The target is holo-[acyl-carrier-protein] synthase from Alphaproteobacteria.

Target sequence: MLIGVGNDIVDIRRIEAVLDRMGERFIERILRPGERAYCERRHDFAAAVARHYALKEAAVKALGTGFRYGVGWRDVGLARPAPGQAFSKPMLTFEGGARQRIEAMLRPGEEVVADWSMSDEPPYATAYVVLFATEAGREKGPRAHAIAPTSEGA

Starting nanobody, numbered sequentially along the chain: QVQLQESGGGLVQPGGSLRLSCAASGFFSNFFQTSWVRQAPGEGREWVSDIGPKDRGTFYADSVKGRFTIARDNVKNTLYLLMDSLKSDDTAVYYCARRSAGGPGNSLDAYPHWGQGTQVTVSS

Backbone model:
Amino acid sequence: MLIGVGNDIVDIRRIEAVLDRMGERFIERILRPGERAYCERRHDFAAAVARHYALKEAAVKALGTGFRYGVGWRDVGLARPAPGQAFSKPMLTFEGGARQRIEAMLRPGEEVVADWSMSDEPPYATAYVVLFATEAGREKGPRAHAIAPTSEGA
Amino acid sequence: QVQLQESGGGLVQPGGSLRLSCAASGFFSNFFQTSWVRQAPGEGREWVSDIGPKDRGTFYADSVKGRFTIARDNVKNTLYLLMDSLKSDDTAVYYCARRSAGGPGNSLDAYPHWGQGTQVTVSS
Repeated sequence: MLIGVGNDIVDIRRIEAVLDRMGERFIERILRPGERAYCERRHDFAAAVARHYALKEAAVKALGTGFRYGVGWRDVGLARPAPGQAFSKPMLTFEGGARQRIEAMLRPGEEVVADWSMSDEPPYATAYVVLFATEAGREKGPRAHAIAPTSEGA
Repeated sequence: QVQLQESGGGLVQPGGSLRLSCAASGFFSNFFQTSWVRQAPGEGREWVSDIGPKDRGTFYADSVKGRFTIARDNVKNTLYLLMDSLKSDDTAVYYCARRSAGGPGNSLDAYPHWGQGTQVTVSS
């Protein structure tokens, strides 16, 4: 069952202006440590931050919450695959208030599957998120990701 | 707000050397491509040199290649231009400018942030 879909488009120049004004406080507010480390390794840092900003906006739109009801910016984000899985798409994970909201939506025997995409073409970054409730089981395709809590957020 | 402040210009004899500095305010100068651009009297602005984000790559105009060196001190948030073997043709106001990641890829239009400039005069 479709729970929701979300998208967002972000002007990278607006992200640059916020980075210039707020500095590290902005990054620490919106990015998990692993997401920050990833963005810092990119040659186009501000665009990478903008893509992750757009992804978080898309995720909370798909949830239907926005950043309300206890859902914070770092409650949604990308986790890295385990070491040695060089080409795996990072999993979108939900923690804290976002996880609690998802768990409240599920019927017994259901789990949530999330998929996402992001892109940029200057001056814009964009992201899409799709959420499904599905029966827990082994019938899911390899590209579908169950919602999993992450304590190792990256 | 990003502020860029150039210094180190002056009067020098041909064959002399100067080091220009550009102090950037704020935390992020090393995350952006940053450039030296000059303007001679009565002329348009001329691209001189780039340094890439995180110091990945340097580029020089043909007119200065081998004589000028761009460098960045990421602790001090300061960009440098080391100018050797100066010629009268190098007389100009020198600006530092920071490129936007959201800007077009191949023009000065991609540079929304500029310093006030520093005068370099090479007397013959």

However plausible they look, all the structures and binding effects here are computed predictions, and none has been measured.

## Positions 31, 53 and 100

What happens when the nanobody takes an edit in each binding loop: phenylalanine 31 to tryptophan in CDR1, proline 53 to asparagine in CDR2 and serine 100 to asparagine in CDR3? Predicted binding is much weaker than for the starting design, which remains our reference, the best design so far.

In the reference, Phe31 rests against the target's Glu40 and Phe45, Pro53 meets its His43, and Ser100 hydrogen-bonds to its Glu16. The mutant cannot be placed reliably on the target, and no single edit can take the blame.

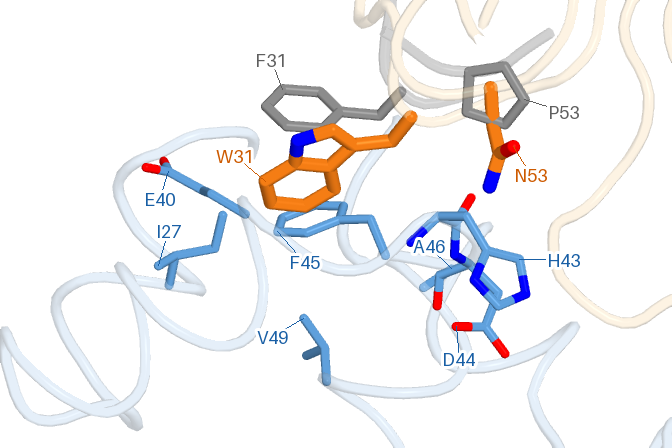
Phenylalanine 31 to tryptophan and proline 53 to asparagine, overlaid on the reference pose, with old side chains gray, new ones orange and target residues, including Glu40, His43 and Phe45, blue. The close-ups each come from a single predicted structure, whose polar contacts are dashed; the text goes by what most predictions agree on, which may be fewer bonds.

## Isoleucine at 32

How does phenylalanine 32 to isoleucine, in CDR1, fare? It makes predicted binding far weaker. The original ring lies against the target's Glu16 and Ala46, while the mutant has no dependable bound structure. Isoleucine is also hydrophobic, so the position probably needs something more, such as the reach or flat face of a ring.

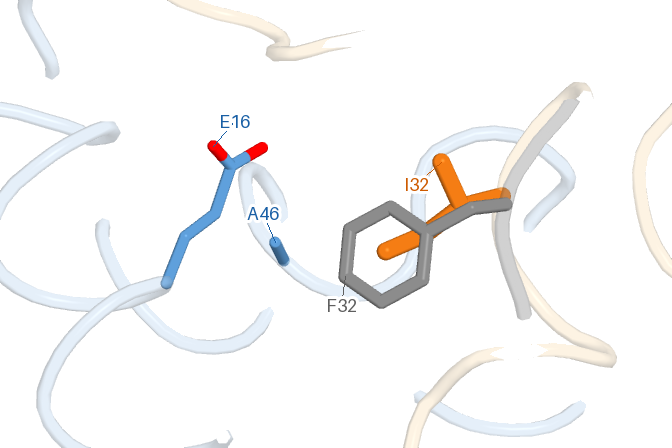
Phenylalanine 32 to isoleucine, overlaid on the reference pose beside target Glu16 and Ala46.

## Isoleucine at 31

What about the same swap next door, phenylalanine 31 to isoleucine? Again predicted binding is much weaker, and the nanobody's placement becomes uncertain. Phe31 contacts the target's Glu40 and Phe45, and a shorter, branched side chain may be a poor substitute where one aromatic ring meets another.

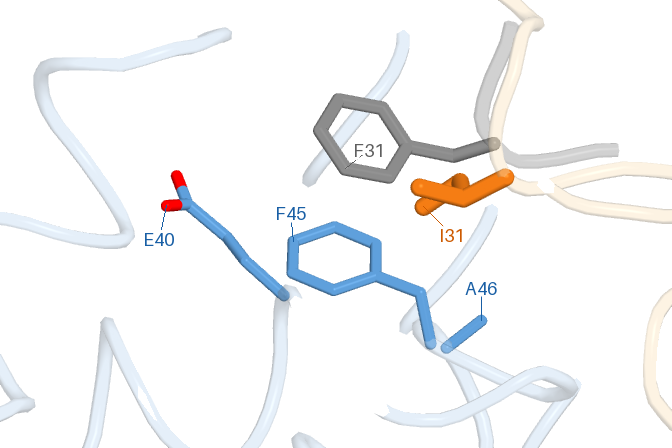
Phenylalanine 31 to isoleucine, overlaid on the reference pose near target Glu40, Phe45 and Ala46.

## Tyrosine at 28

What does one added hydroxyl do, in the CDR1 edit phenylalanine 28 to tyrosine? Predicted binding weakens sharply. Phe28 sits on a largely nonpolar patch formed by the target's Leu19, Gly23, Ile27 and Phase-matched neighbor Phe45. A hydroxyl there might have to shed water without finding a hydrogen-bond partner, though the mutant gives no trustworthy pose to check this against.

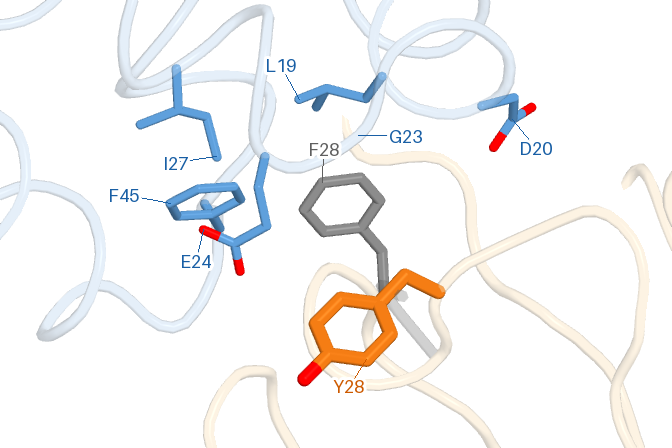
Phenylalanine 28 to tyrosine among target residues including Leu19, Gly23, Ile27 and Phe45.

## Histidine at 32

How does a different ring behave, with phenylalanine 32 to histidine? This mutant is predicted to bind far more weakly, and its position on the target is unresolved. Histidine is smaller and more polar than the ring that covers target Glu16 and Ala46. Taken with the isoleucine result, this suggests that a full-sized aromatic ring matters here.

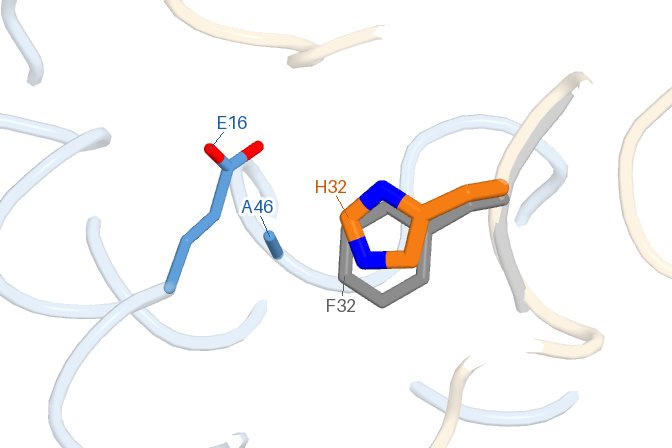
Phenylalanine 32 to histidine next to target Glu16 and Ala46.

## Lysine at 98

Does it matter which positive residue CDR3 carries, as in arginine 98 to lysine? It does: predicted binding is much weaker. Arg98 forms a salt bridge with the target's Asp20, and no convincing complex emerges with lysine. Since the charge is unchanged, the likely loss is arginine's longer reach and flat, hydrogen-bonding tip, which pairs well with a carboxylate.

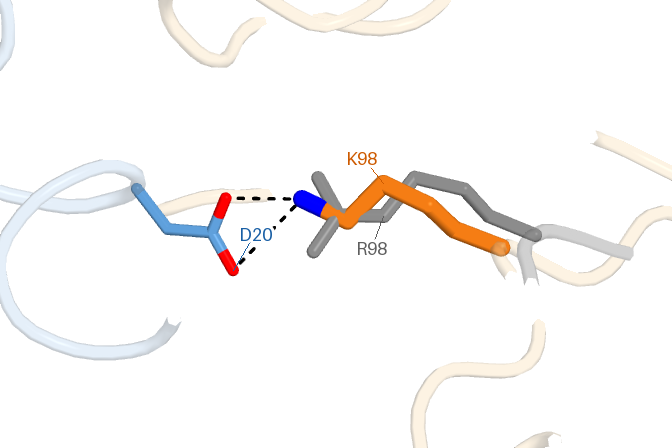
Arginine 98 to lysine, shown with target Asp20.

## Histidine at 100

What comes of serine 100 to histidine, also in CDR3? The result is far weaker predicted binding. Serine's small hydroxyl hydrogen-bonds to the target's Glu16. Histidine can donate a hydrogen bond too, but its ring may not fit the same space, and the mutant yields no reliable arrangement to inspect.

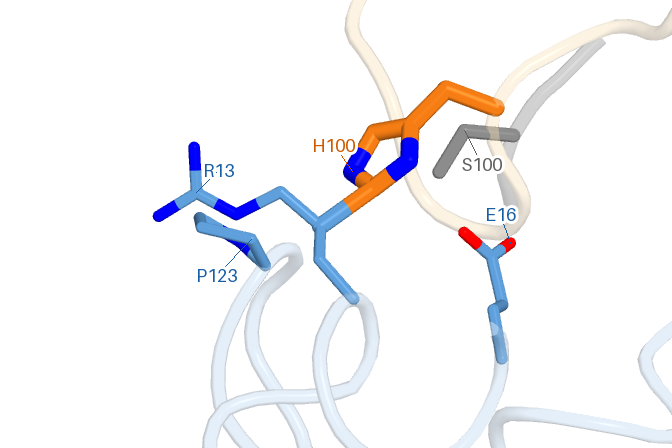
Serine 100 to histidine near target Arg13, Glu16 and Pro123.

## Arginine at 100

And serine 100 to arginine? Here too, predicted binding is much weaker, with no settled pose. A positive charge might seem a good replacement for serine's hydrogen bond to target Glu16, but the target's own Arg13 is nearby. Asparagine, histidine and arginine are all larger than serine, so crowding is the simplest shared explanation.

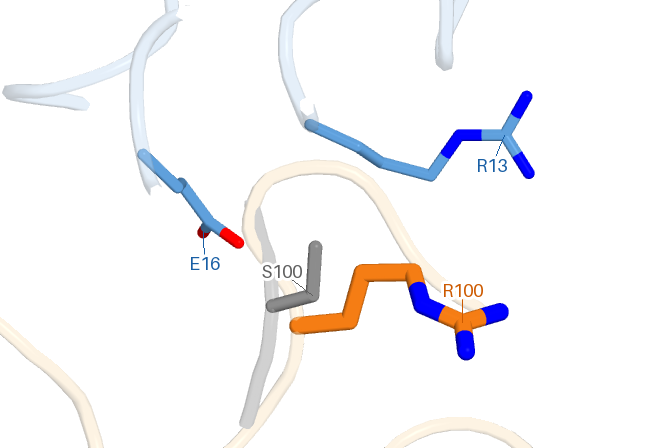
Serine 100 to arginine beside target Arg13 and Glu16.

## Arginine at 28

What is the effect of phenylalanine 28 to arginine? Predicted binding becomes far weaker, and the complex can no longer be modelled with confidence. The edit puts a charge where a ring lay against the target's Leu19, Ile27 and Phe45. As with tyrosine, added polarity seems ill suited to this greasy patch.

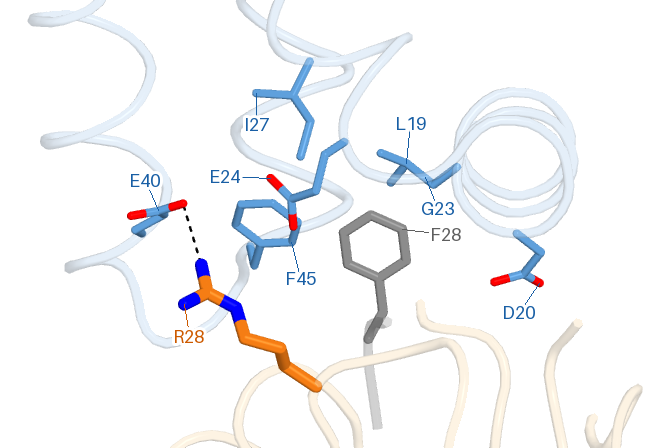
Phenylalanine 28 to arginine, with target residues including Leu19, Asp20, Ile27 and Phe45.

## Arginine at 104

How does CDR3 respond to proline 104 to arginine? Predicted binding is much stronger, and this mutant becomes the reference.

Proline makes no lasting contact with the target. Arg104 forms a salt bridge with the target's Glu121, on a strand, and both leans on the adjacent Pro122 and hydrogen-bonds to its backbone. The long, charged side chain appears to add an anchor at a position that had no contact to lose.

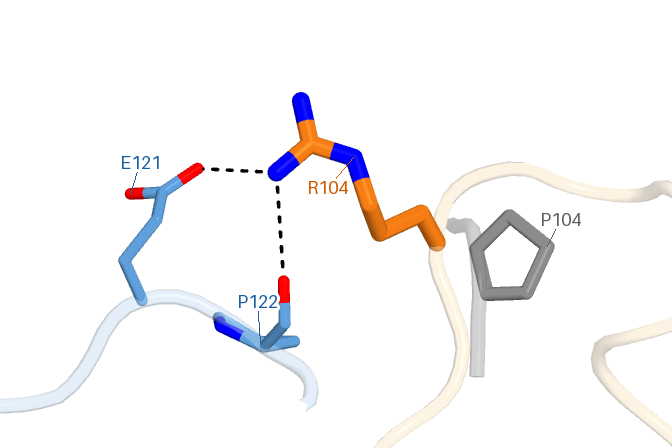
Proline 104 to arginine alongside target Glu121 and Pro122.

## Leucine at 101

With Arg104 in place, what does alanine 101 to leucine do? It leaves predicted binding far weaker. This CDR3 residue keeps its backbone hydrogen bond to target Glu16, and leucine adds contact with the target's Asp44 and Ala46. Those contacts don't explain the loss, although pressing a bulky nonpolar group against an aspartate could carry a cost.

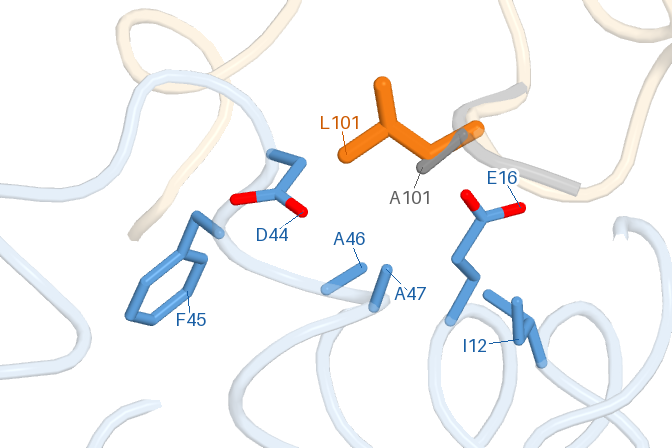
Alanine 101 to leucine amid target residues including Glu16, Asp44 and Ala46.

## Leucine at 31

Back in CDR1, how does phenylalanine 31 to leucine compare? Predicted binding is weaker, so the reference keeps its ring. Leucine still reaches the target's Phe45 but loses Glu40, while the nanobody's Phe27 picks up a contact with target Gly23. Like isoleucine, leucine probably cannot cover the surface that phenylalanine does.

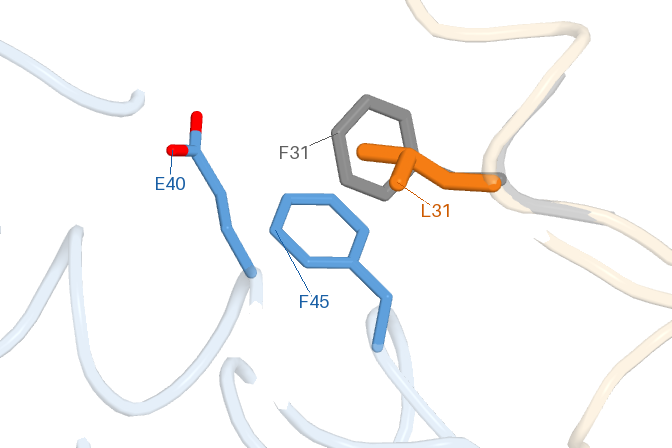
Phenylalanine 31 to leucine, shown with target Glu40 and Phe45.

## Phenylalanine at 54

What follows from lysine 54 to phenylalanine in CDR2? The mutant has stronger predicted binding and takes over as the reference.

Lysine's hydrogen bond to the backbone of target Glu40 gives way to a ring lying against both Glu40 and Phe45. The contacts of CDR1 shift as well: the nanobody's Phe31 gains the target's Leu19, Gly23 and Ile27, while its Phe28 lets go of Leu19, Ile27 and Phe45. The benefit may come from the new ring, this rearrangement or both.

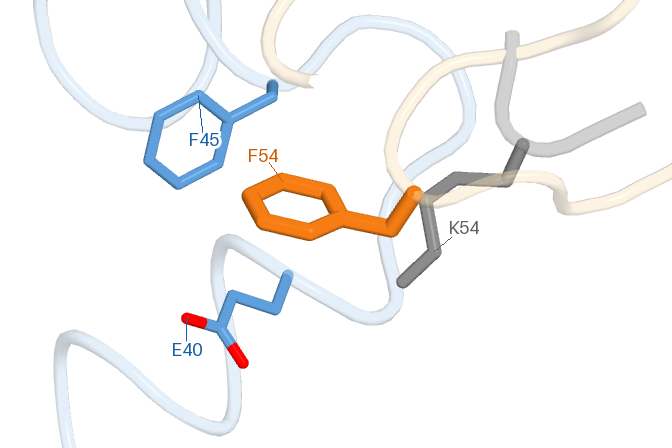
Lysine 54 to phenylalanine beside target Glu40 and Phe45.

## Tyrosine at 56

What if CDR2 also carries arginine 56 to tyrosine? Then predicted binding is much weaker, and no clear binding mode remains. In the reference, Arg56 hydrogen-bonds to the backbone of target Glu40 and lies along target Arg41. A rigid tyrosine ring may be unable to reproduce that bond, which could matter more now that Lys54 is gone.

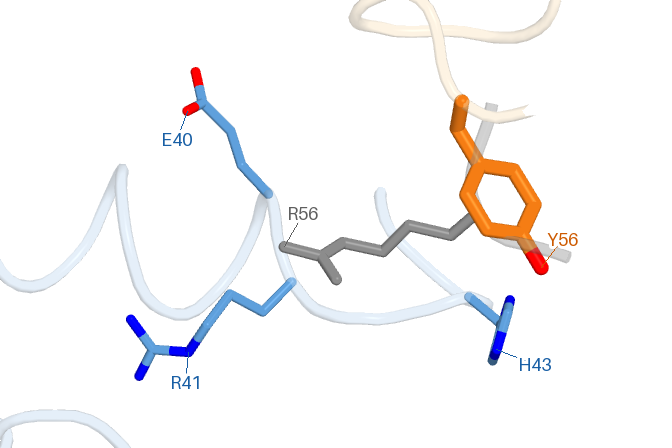
Arginine 56 to tyrosine near target Glu40, Arg41 and His43.

## Alanine at 102

What difference does a methyl group make, in the CDR3 edit glycine 102 to alanine? Predicted binding gets stronger, and the edit joins the reference. Glycine only grazes the target, whereas alanine nestles against its Ile12, Arg13 and Pro123. The methyl plausibly fills a small gap between the target's helix and loop, and it may also steady CDR3.

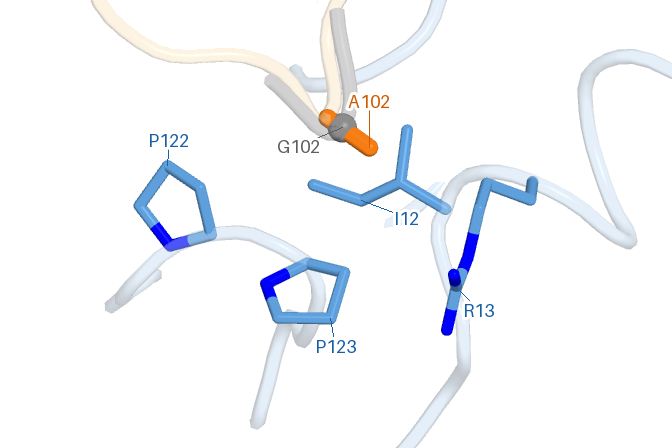
Glycine 102 to alanine among target Ile12, Arg13, Pro122 and Pro123.

## Positions 32, 34 and 103

How do phenylalanine 32 to tyrosine and threonine 34 to methionine in CDR1 combine with glycine 103 to tyrosine in CDR3? Together they give stronger predicted binding, and all three are carried forward.

Tyr32 keeps a ring against target Glu16 and adds hydrogen bonds to that residue's backbone and to target Asp20. Met34, like threonine before it, has no consistent contact with the target, and position 103 just brushes target Pro122 before and after. Tyr32 offers the most visible explanation, but its share cannot be separated from the others.

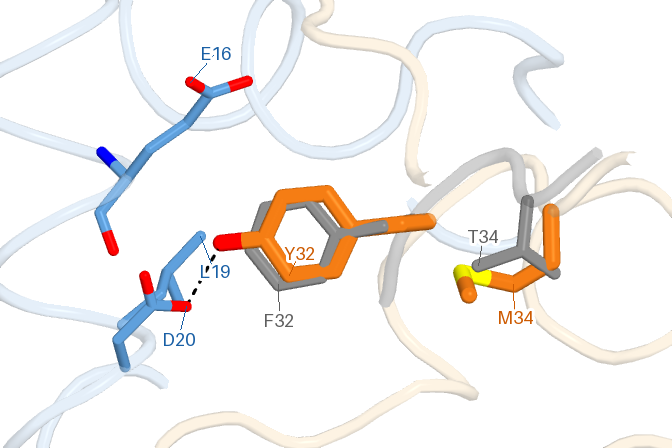
Phenylalanine 32 to tyrosine and threonine 34 to methionine, with target Glu16, Leu19 and Asp20.

## Valine at 103

What does tyrosine 103 to valine change? Predicted binding is about the same, and the reference retains tyrosine. Both side chains merely skim the target's Pro122, which suggests that the ring contributes little at this spot in CDR3.

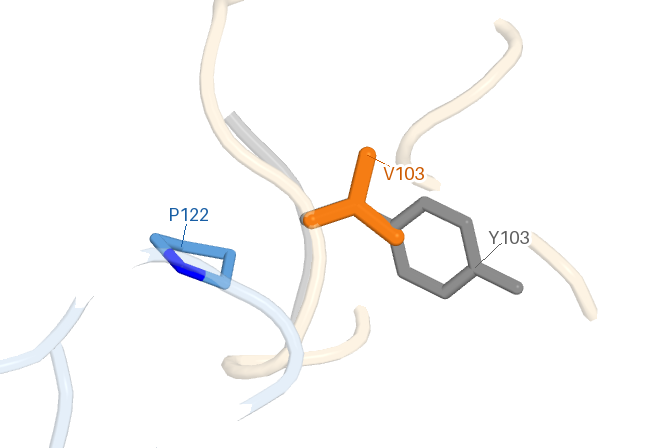
Tyrosine 103 to valine next to target Pro122.

## What this target wants

The best design overall is the reference carrying Tyr32, Met34, Phe54, Ala102, Tyr103 and Arg104. Its predicted binding is much stronger than the starting design's, and its interface is modelled with confidence.

Final sequence: QVQLQESGGGLVQPGGSLRLSCAASGFFSNFYQMSWVRQAPGEGREWVSDIGPFDRGTFYADSVKGRFTIARDNVKNTLYLLMDSLKSDDTAVYYCARRSAAYRGNSLDAYPHWGQGTQVTVSS

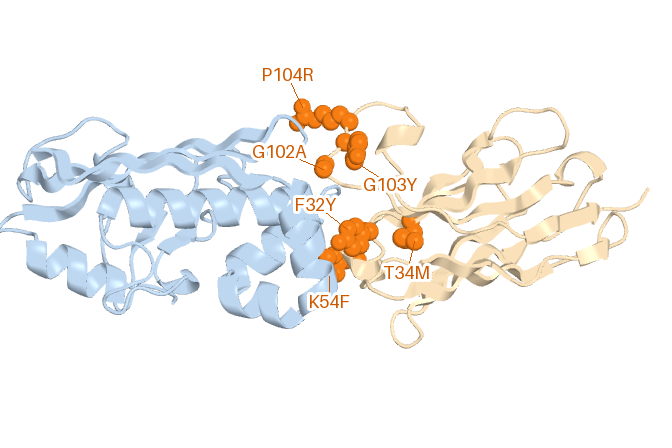
The whole final complex, with the target pale blue, the nanobody pale orange and side chains that differ from the start as orange spheres.

The predictions favor aromatic rings around the target's Leu19, Ile27 and Phe45. The nanobody's Phe31 covers that patch, with Pro53 and Phe54 joining it at Phe45. Position 32 also does best with a six-membered ring, and the tyrosine in the best design adds hydrogen bonds to the target's helix.

Around this core, they favor specific polar partners: Arg98 for the target's Asp20, Ser100 and the Ala101 backbone for its Glu16, and Arg56 for its Glu40 backbone. Arg104 forms salt bridges with target Asp120 and Glu121 in the final complex. Nanobody positions 100 to 102 do best with small side chains, with alanine preferred over glycine at 102, while 103 accepts tyrosine or valine.

The same predictions argue against added polarity at nanobody position 28, aliphatic replacements at 31, isoleucine or histidine at 32, tyrosine at 56, lysine at 98, and extra bulk at 100 or 101.